# Tuning a minibinder against a DUF2124 protein

The target is a DUF2124 domain-containing protein from Methanosarcinales, and the sequence here may be just one domain of it.

Target sequence: MEVLKTSEGIGGQLTGFRELVKNSNSITFIGSPGFCTPFAELFAFVIRESGKEMAFIPSLKYENAKSLISTEDGIQLGDKTDPSADTVVLLGGLAMPKMGIDPADINEIITKLQQNSENKMIIGICFQSIFQEQEWDSYIDFDYIIDSDLTNSTIKL

The starting binder is an 89-residue miniprotein: DDDFDFLFGDDDSDSKKKLKGALKLFDDFMRLLLSFMKDPDEDKANGMKKFAKKFEKMEEKFDDDRFLKQLFRVMMEWFEGIIDEFGLN

In silico complex, binder last:
């Protein structure tokens, strides 16, 4: 494991993400529908003009995959689509214990998504090291993880 | 530095100030949200409701900046999803 870059906050995550996927032609995000959809929309937004095909899969529901499309109101979910992609992005909400998702089932979806791709990449994007804390990095062969530590301090003056 | 230049239109240094403020607001909201998810309590829930009101005002104020508009919409969508998930209406 090698730390490639340290940066601050969501801005740093967005910058790091753009660099990692600059050569990707298609990207499918997988995340929880309540916590991760807006996050996927934000990450899709910063690469929206690159000509990449983008899709979102809610949790384990491959059949419910929808495109991420650019509108005048920003990136939004579009129609159902084939989510095959060379780059798969896992969003940290998947690994929350309450979701009850087995990372082995995510691996099956990743394999299906990338089965026809020659340039496969798996990226995790999370807060508070949730993928590592839940040991998802032992089951999923992440190429990169963009992790943000949002530690707070309460200061009495 | 120039880490966020890809988010700006040309010739708009005023947008850089707005962007830095919006990103800080997002980071502050995220810190509170993650703290709430780890250890929920009423003060944290009230704090998140105050952020939601800020998001609405900021979205109206910066409705001509495509990235800021997207950012505040995303924060509101995320907040509303968490509120529904935890029954905080």
């Amino acid at each position: 494991m090698e730390v490639l870059k340290t940066s601050e906050g969501i801005g740093g995550q967005l910058t790091g993400f753009r660099e990692l996927v600059k050569n990707s032609n298609s990207i499918t995000f997988i995340g929880s529908p309540g916590f991760c959809t807006p996050f996927a929309e934000l990450f899709a937004f910063v690469i929206r003009e690159s000509g990449k095909e983008m899709a979102f899969i809610p949790s384990l529901k491959y059949e419910n995959a929808k495109s991420l499309i650019s509108t005048e109101d920003g990136i939004q979910l579009g129609d159902k689509t084939d989510p095959s992609a060379d780059t798969v992005v896992l969003l940290g909400g998947l690994a929350m214990p309450k979701m009850g998702i087995d990372p082995a089932d995510i691996n099956e979806i990743i394999t299906k998504l990338q089965q026809n791709s020659e340039n496969k990449m798996i990226i995790g994007i999370c807060f508070q090291s949730i993928f590592q804390e839940q040991e998802w990095d032992s089951y999923i062969d992440f190429d990169y993880i963009i992790d943000s530590d949002l530690t707070n301090s309460t200061i009495k003056l | 530095d120039d880490d966020f230049d890809f988010l700006f239109g040309d010739d708009d240094s005023d947008s850089k100030k707005k962007l830095k403020g919006a990103l800080k607001l997002f980071d502050d909201f995220m810190r509170l949200l993650l703290s709430f998810m780890k250890d929920p309590d009423e003060d944290k829930a009230n704090g998140m409701k105050k952020f939601a009101k800020k998001f609405e005002k900021m979205e109206e104020k910066f409705d001509d900046d495509r990235f800021l508009k997207q950012l505040f919409r995303v924060m509101m969508e995320w907040f509303e999803g968490i509120i529904d998930e935890f029954g905080l209406n």

The site is a largely hydrophobic patch formed by the target's helical residues I10, L14, P38, F39, L42 and F45, together with F35, F127 and L150. Charged target residues, including E41 and R48, border it. The binder meets it mainly with its N-terminal loop, helix 1 and helix 3. All structures and binding effects below come from computation, and none has been measured in a lab.

Each design mutates the current lead, initially the starting binder, and is compared with it. Mutations always refer to binder residues.

## The N-terminal loop and helix 3

The first design is F4N, replacing a loop phenylalanine that rests against target G11. The predicted effect is neutral, so the lead stays. Asparagine makes no lasting contact with the target, which suggests that the ring contributes little at this stage.

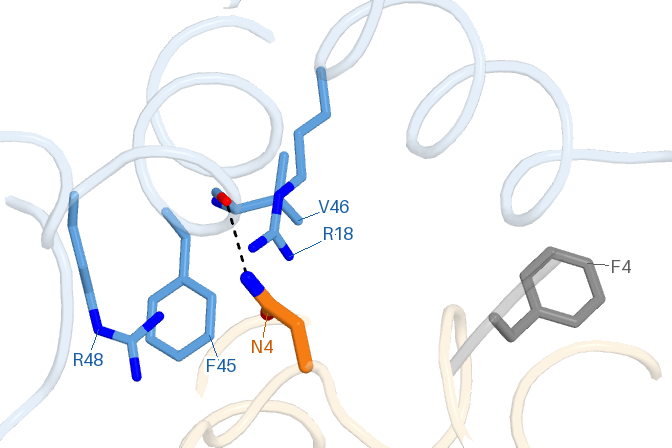
F4N, with the old binder overlaid on the new pose near target R18, F45, V46 and R48; old side chains are gray, new ones orange and target residues blue. The close-ups each come from a single predicted structure, whose polar contacts are dashed; the text goes by what most predictions agree on, which may be fewer bonds.

R73F changes a helix 3 arginine that hydrogen-bonds to the backbone of target D73. This is also predicted to be neutral and is not kept. The phenylalanine lies against target Q76 instead, and small contacts come and go elsewhere. Trading a hydrogen bond for some packing seems to be an even exchange here.

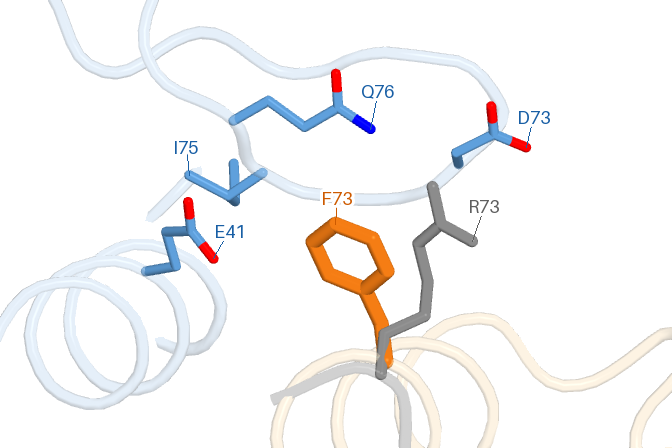
R73F with target E41, D73, I75 and Q76.

F67E+W78F alters two aromatics on helix 3. F67 touches target L14, F45 and V46, while W78 sits against target F35, P38 and F39 and hydrogen-bonds to the F35 backbone. Predicted binding is about the same, and the lead is unchanged. E67 gives up the hydrophobic contacts and forms a salt bridge with target R48, though it also sits near the like-charged target E49. F78 keeps the tryptophan's packing partners but cannot donate its hydrogen bond. A flat result for a pair can mean two harmless changes or two that cancel.

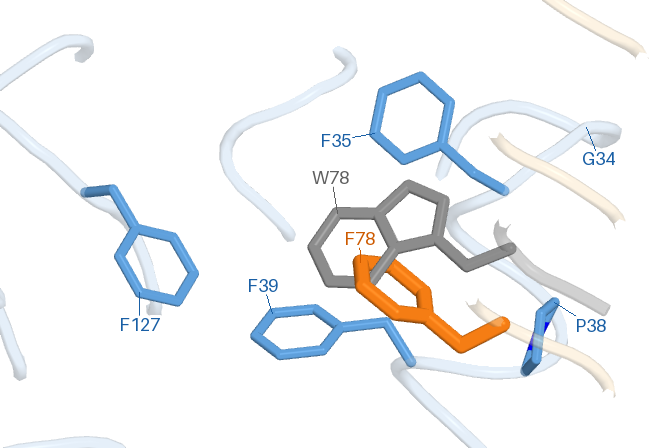
W78F with target G34, F35, P38, F39 and F127.

## Helices 1 and 2 and their neighbors

F4V+R31E removes the loop ring from target G11 and reverses the charge of a helix 1 residue that only grazes target L150, T151 and N152. The pair is predicted to be neutral and is set aside. V4 has no persistent contact. E31 lies against target L150 and T151 and hydrogen-bonds to the backbone at T151 and N152, while binder L23 loses touch with target G11. New hydrogen bonds at an edge may gain little because water already satisfies those groups.

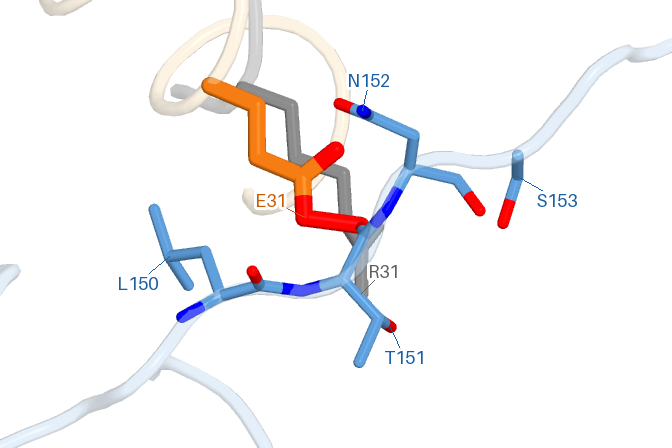
R31E with target L150, T151, N152 and S153.

M30L replaces a helix 1 methionine in contact with target F127 and L150. The predicted effect is positive, and this becomes the current lead. Leucine keeps both partners and adds target F39, and binder L33 and L34 now reach target F35. A branched, less flexible side chain probably fits this hydrophobic pocket more snugly. The gain comes despite the loss of a salt bridge between binder E85 and target K98.

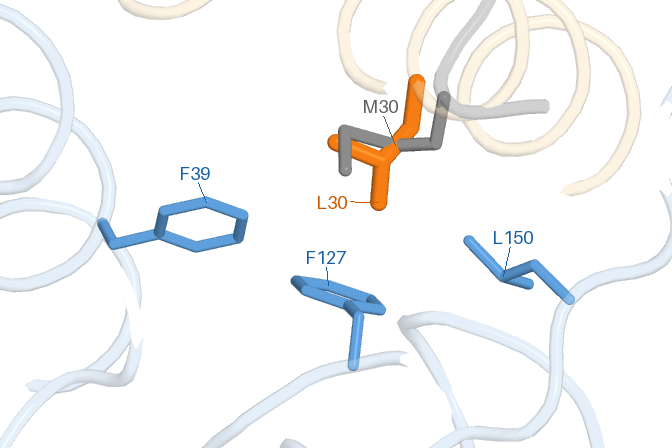
M30L with target F39, F127 and L150.

On helix 2, K50E+F51W changes residues that touch target L157 and I155, respectively, near the target's C-terminus. The result is a poorer predicted binder, so both mutations are dropped. Neither new side chain holds a contact with the target, and binder L34 loses target F35. The lost packing may explain the decline, but the charge reversal and the larger ring cannot be judged separately.

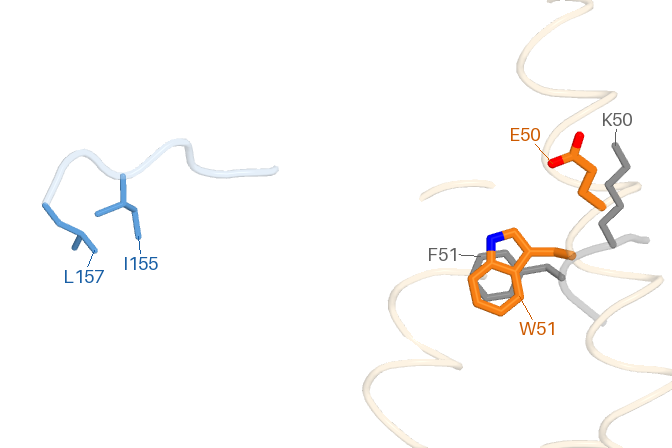
K50E+F51W with target I155 and L157.

D27Q+L30W returns to helix 1. D27 lies against target G9 and hydrogen-bonds to the backbone of target I10, and L30 sits among target F39, F127 and L150. The predicted effect is strongly negative, and the lead stays. The complex cannot be modelled reliably, so there are no new contacts to interpret. Tryptophan may overfill the pocket, or glutamine may spoil the backbone hydrogen bond, since a short, negative aspartate is well suited to the exposed NH groups at the start of a helix. Either or both could be responsible.

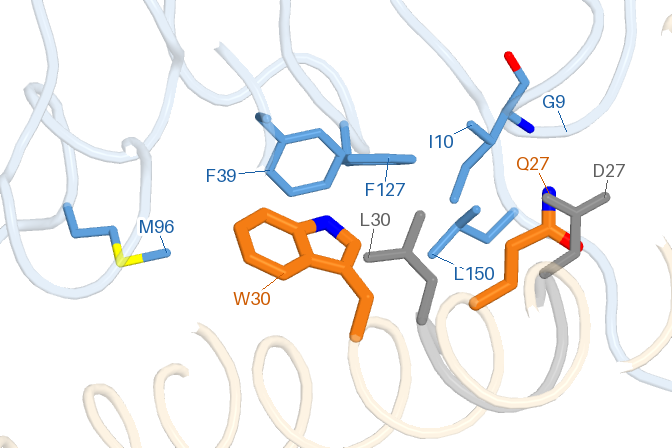
D27Q+L30W with target G9, I10, F39, M96, F127 and L150.

## Around target F35 and P38, and across to G11

G81I adds a side chain at a helix 3 position with no stable target contact. Predicted binding hardly moves, and glycine is retained. The isoleucine reaches target G34, so there is room for it, but that small contact apparently adds little.

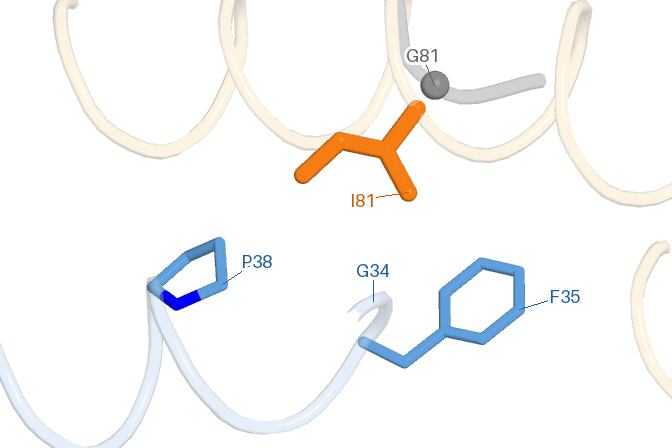
G81I with target G34, F35 and P38.

Next is W78F alone, changing the tryptophan that touches target F35, P38 and F39 and hydrogen-bonds to the F35 backbone. It is predicted to be deleterious and is not adopted. Phenylalanine keeps the same neighbors without the hydrogen bond. Helix 1 contacts also shift: binder L33 and L34 leave target F35, and binder F26 exchanges target L42 for F39. The missing bond and smaller ring are plausible causes. The earlier neutral result for F67E+W78F may therefore have hidden a compensating effect.

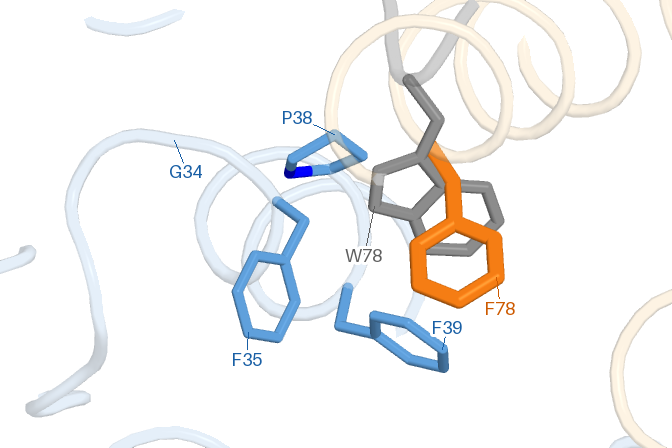
W78F with target G34, F35, P38 and F39.

F4M+D28E changes two residues with only glancing contacts in the current lead, F4 with target G11 and T15, and D28 with target I155. The predicted effect is neutral, and neither is carried forward. M4 settles against target G11, while E28 has no regular partner. Asparagine, valine and methionine have now all appeared at position 4 in designs predicted to be neutral, so it seems tolerant.

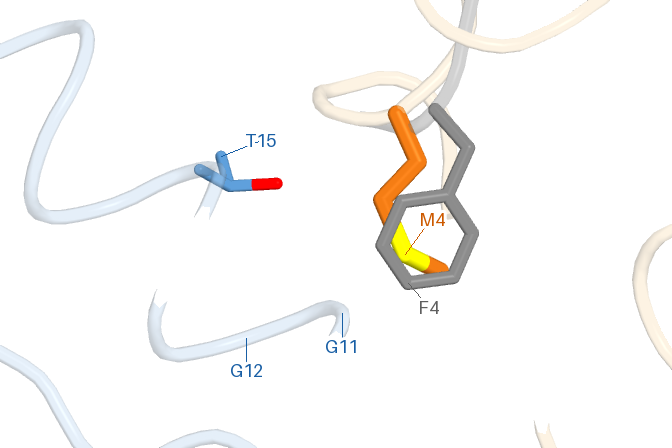
F4M with target G11, G12 and T15.

V74P+W78F combines a change to the valine touching target P38 with the same replacement of the tryptophan beside target F35, P38 and F39. This design is a better predicted binder and takes over as lead with both mutations. P74 contacts target P38, E41 and L42, and F78 again packs without the hydrogen bond. Binder L23 gains target I10, and binder L34 gains target Q128.

Because W78F alone had a negative predicted effect on the same lead, the proline makes the difference in this pair. Proline usually disrupts helices, but here its compact ring, or a local bend, may seat helix 3 more closely. Whether it would help with tryptophan still present is untested.

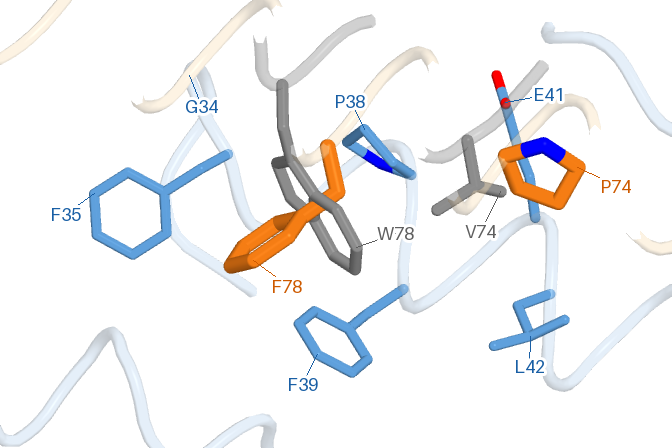
V74P+W78F with target G34, F35, P38, F39, E41 and L42.

L23A shortens a helix 1 leucine that covers target I10 and G11. The predicted effect is negative, so leucine stays. Alanine only brushes target I10 and no longer reaches G11. The leucine's length is probably needed to bury this nonpolar surface.

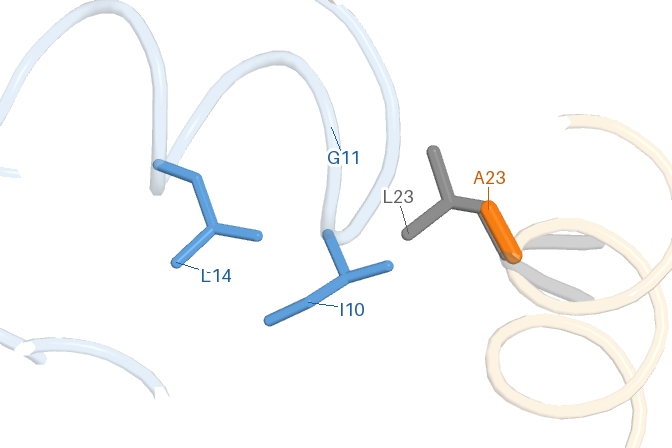
L23A with target I10, G11 and L14.

## The edges of the interface

F67E is now made alone, on a lead in which F67 touches only target F45. It is predicted to be beneficial and joins the lead. Glutamate again forms a salt bridge with target R48. Meanwhile the binder's loop gains contacts: L7 with target F45, F6 with target V46 and F4 with target T15. The likely explanation is that an acid complements the arginine while the loop covers the hydrophobic surface. This fits the idea that F67E offset W78F in the earlier pair, although the background has since changed.

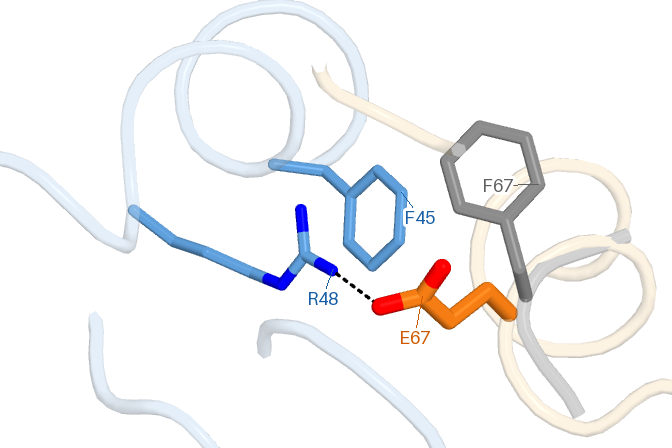
F67E with target F45 and R48.

L32N replaces a helix 1 leucine that has no consistent contact with the target. It is predicted to be neutral and is left out. Asparagine makes no steady contact either, so this position appears to play little part in the interface.

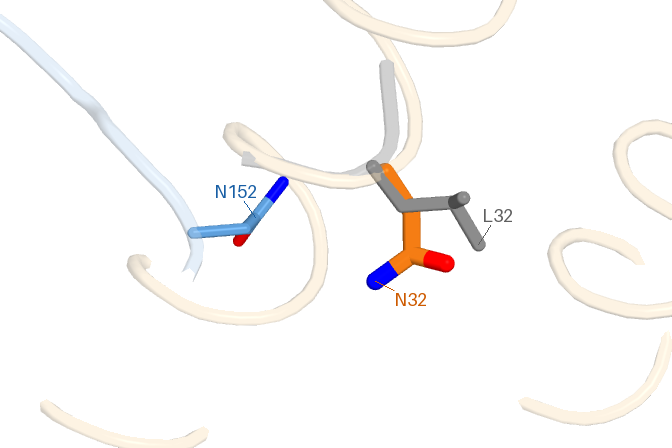
L32N with target N152.

D2S removes a charge near the binder's N-terminus, from a residue with no lasting target contact. Predicted binding is essentially unchanged, and the lead stands. Serine also stays clear of the target, which probably explains the lack of effect.

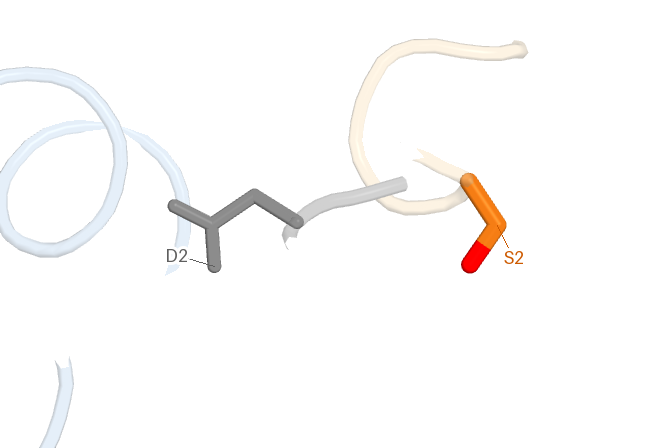
D2S, with the old binder overlaid on the new pose and no target residue close enough to draw.

## What the predictions favor

The best design carries M30L+F67E+V74P+W78F. It is a far better predicted binder than the start, and its interface is modelled with confidence.

Final sequence: DDDFDFLFGDDDSDSKKKLKGALKLFDDFLRLLLSFMKDPDEDKANGMKKFAKKFEKMEEKFDDDRELKQLFRPMMEFFEGIIDEFGLN

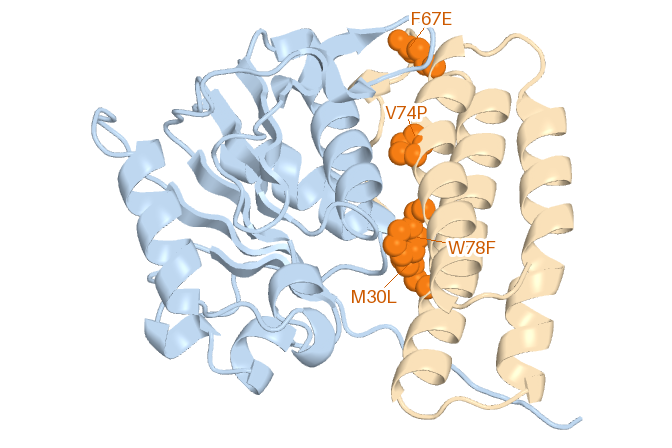
The final complex, with the target in pale blue, the binder in pale orange and the side chains that differ from the start as orange spheres.

On helix 1, the predictions favor well-fitted aliphatic side chains: leucine at 30 against target F39, F127 and L150, and leucine at 23 over target I10 and G11. Binder F26 and L34 extend this hydrophobic face, though neither was varied. D27 keeps its hydrogen bond to the target I10 backbone and is best left in place.

On helix 3, they favor glutamate at 67 opposite target R48, and proline at 74 against target P38, E41 and L42. Position 78 presents an aromatic ring to target F35, P38 and F39, with phenylalanine favored only in combination with the proline.

The changes to avoid are shrinking L23 to alanine, making W78F alone, K50E+F51W and especially D27Q+L30W. The substitutions tried at binder positions 2, 4, 28, 31, 32, 73 and 81 make little predicted difference, even where they add a contact. This target appears to reward a close fit to its hydrophobic patch, with a complementary charge beside its R48.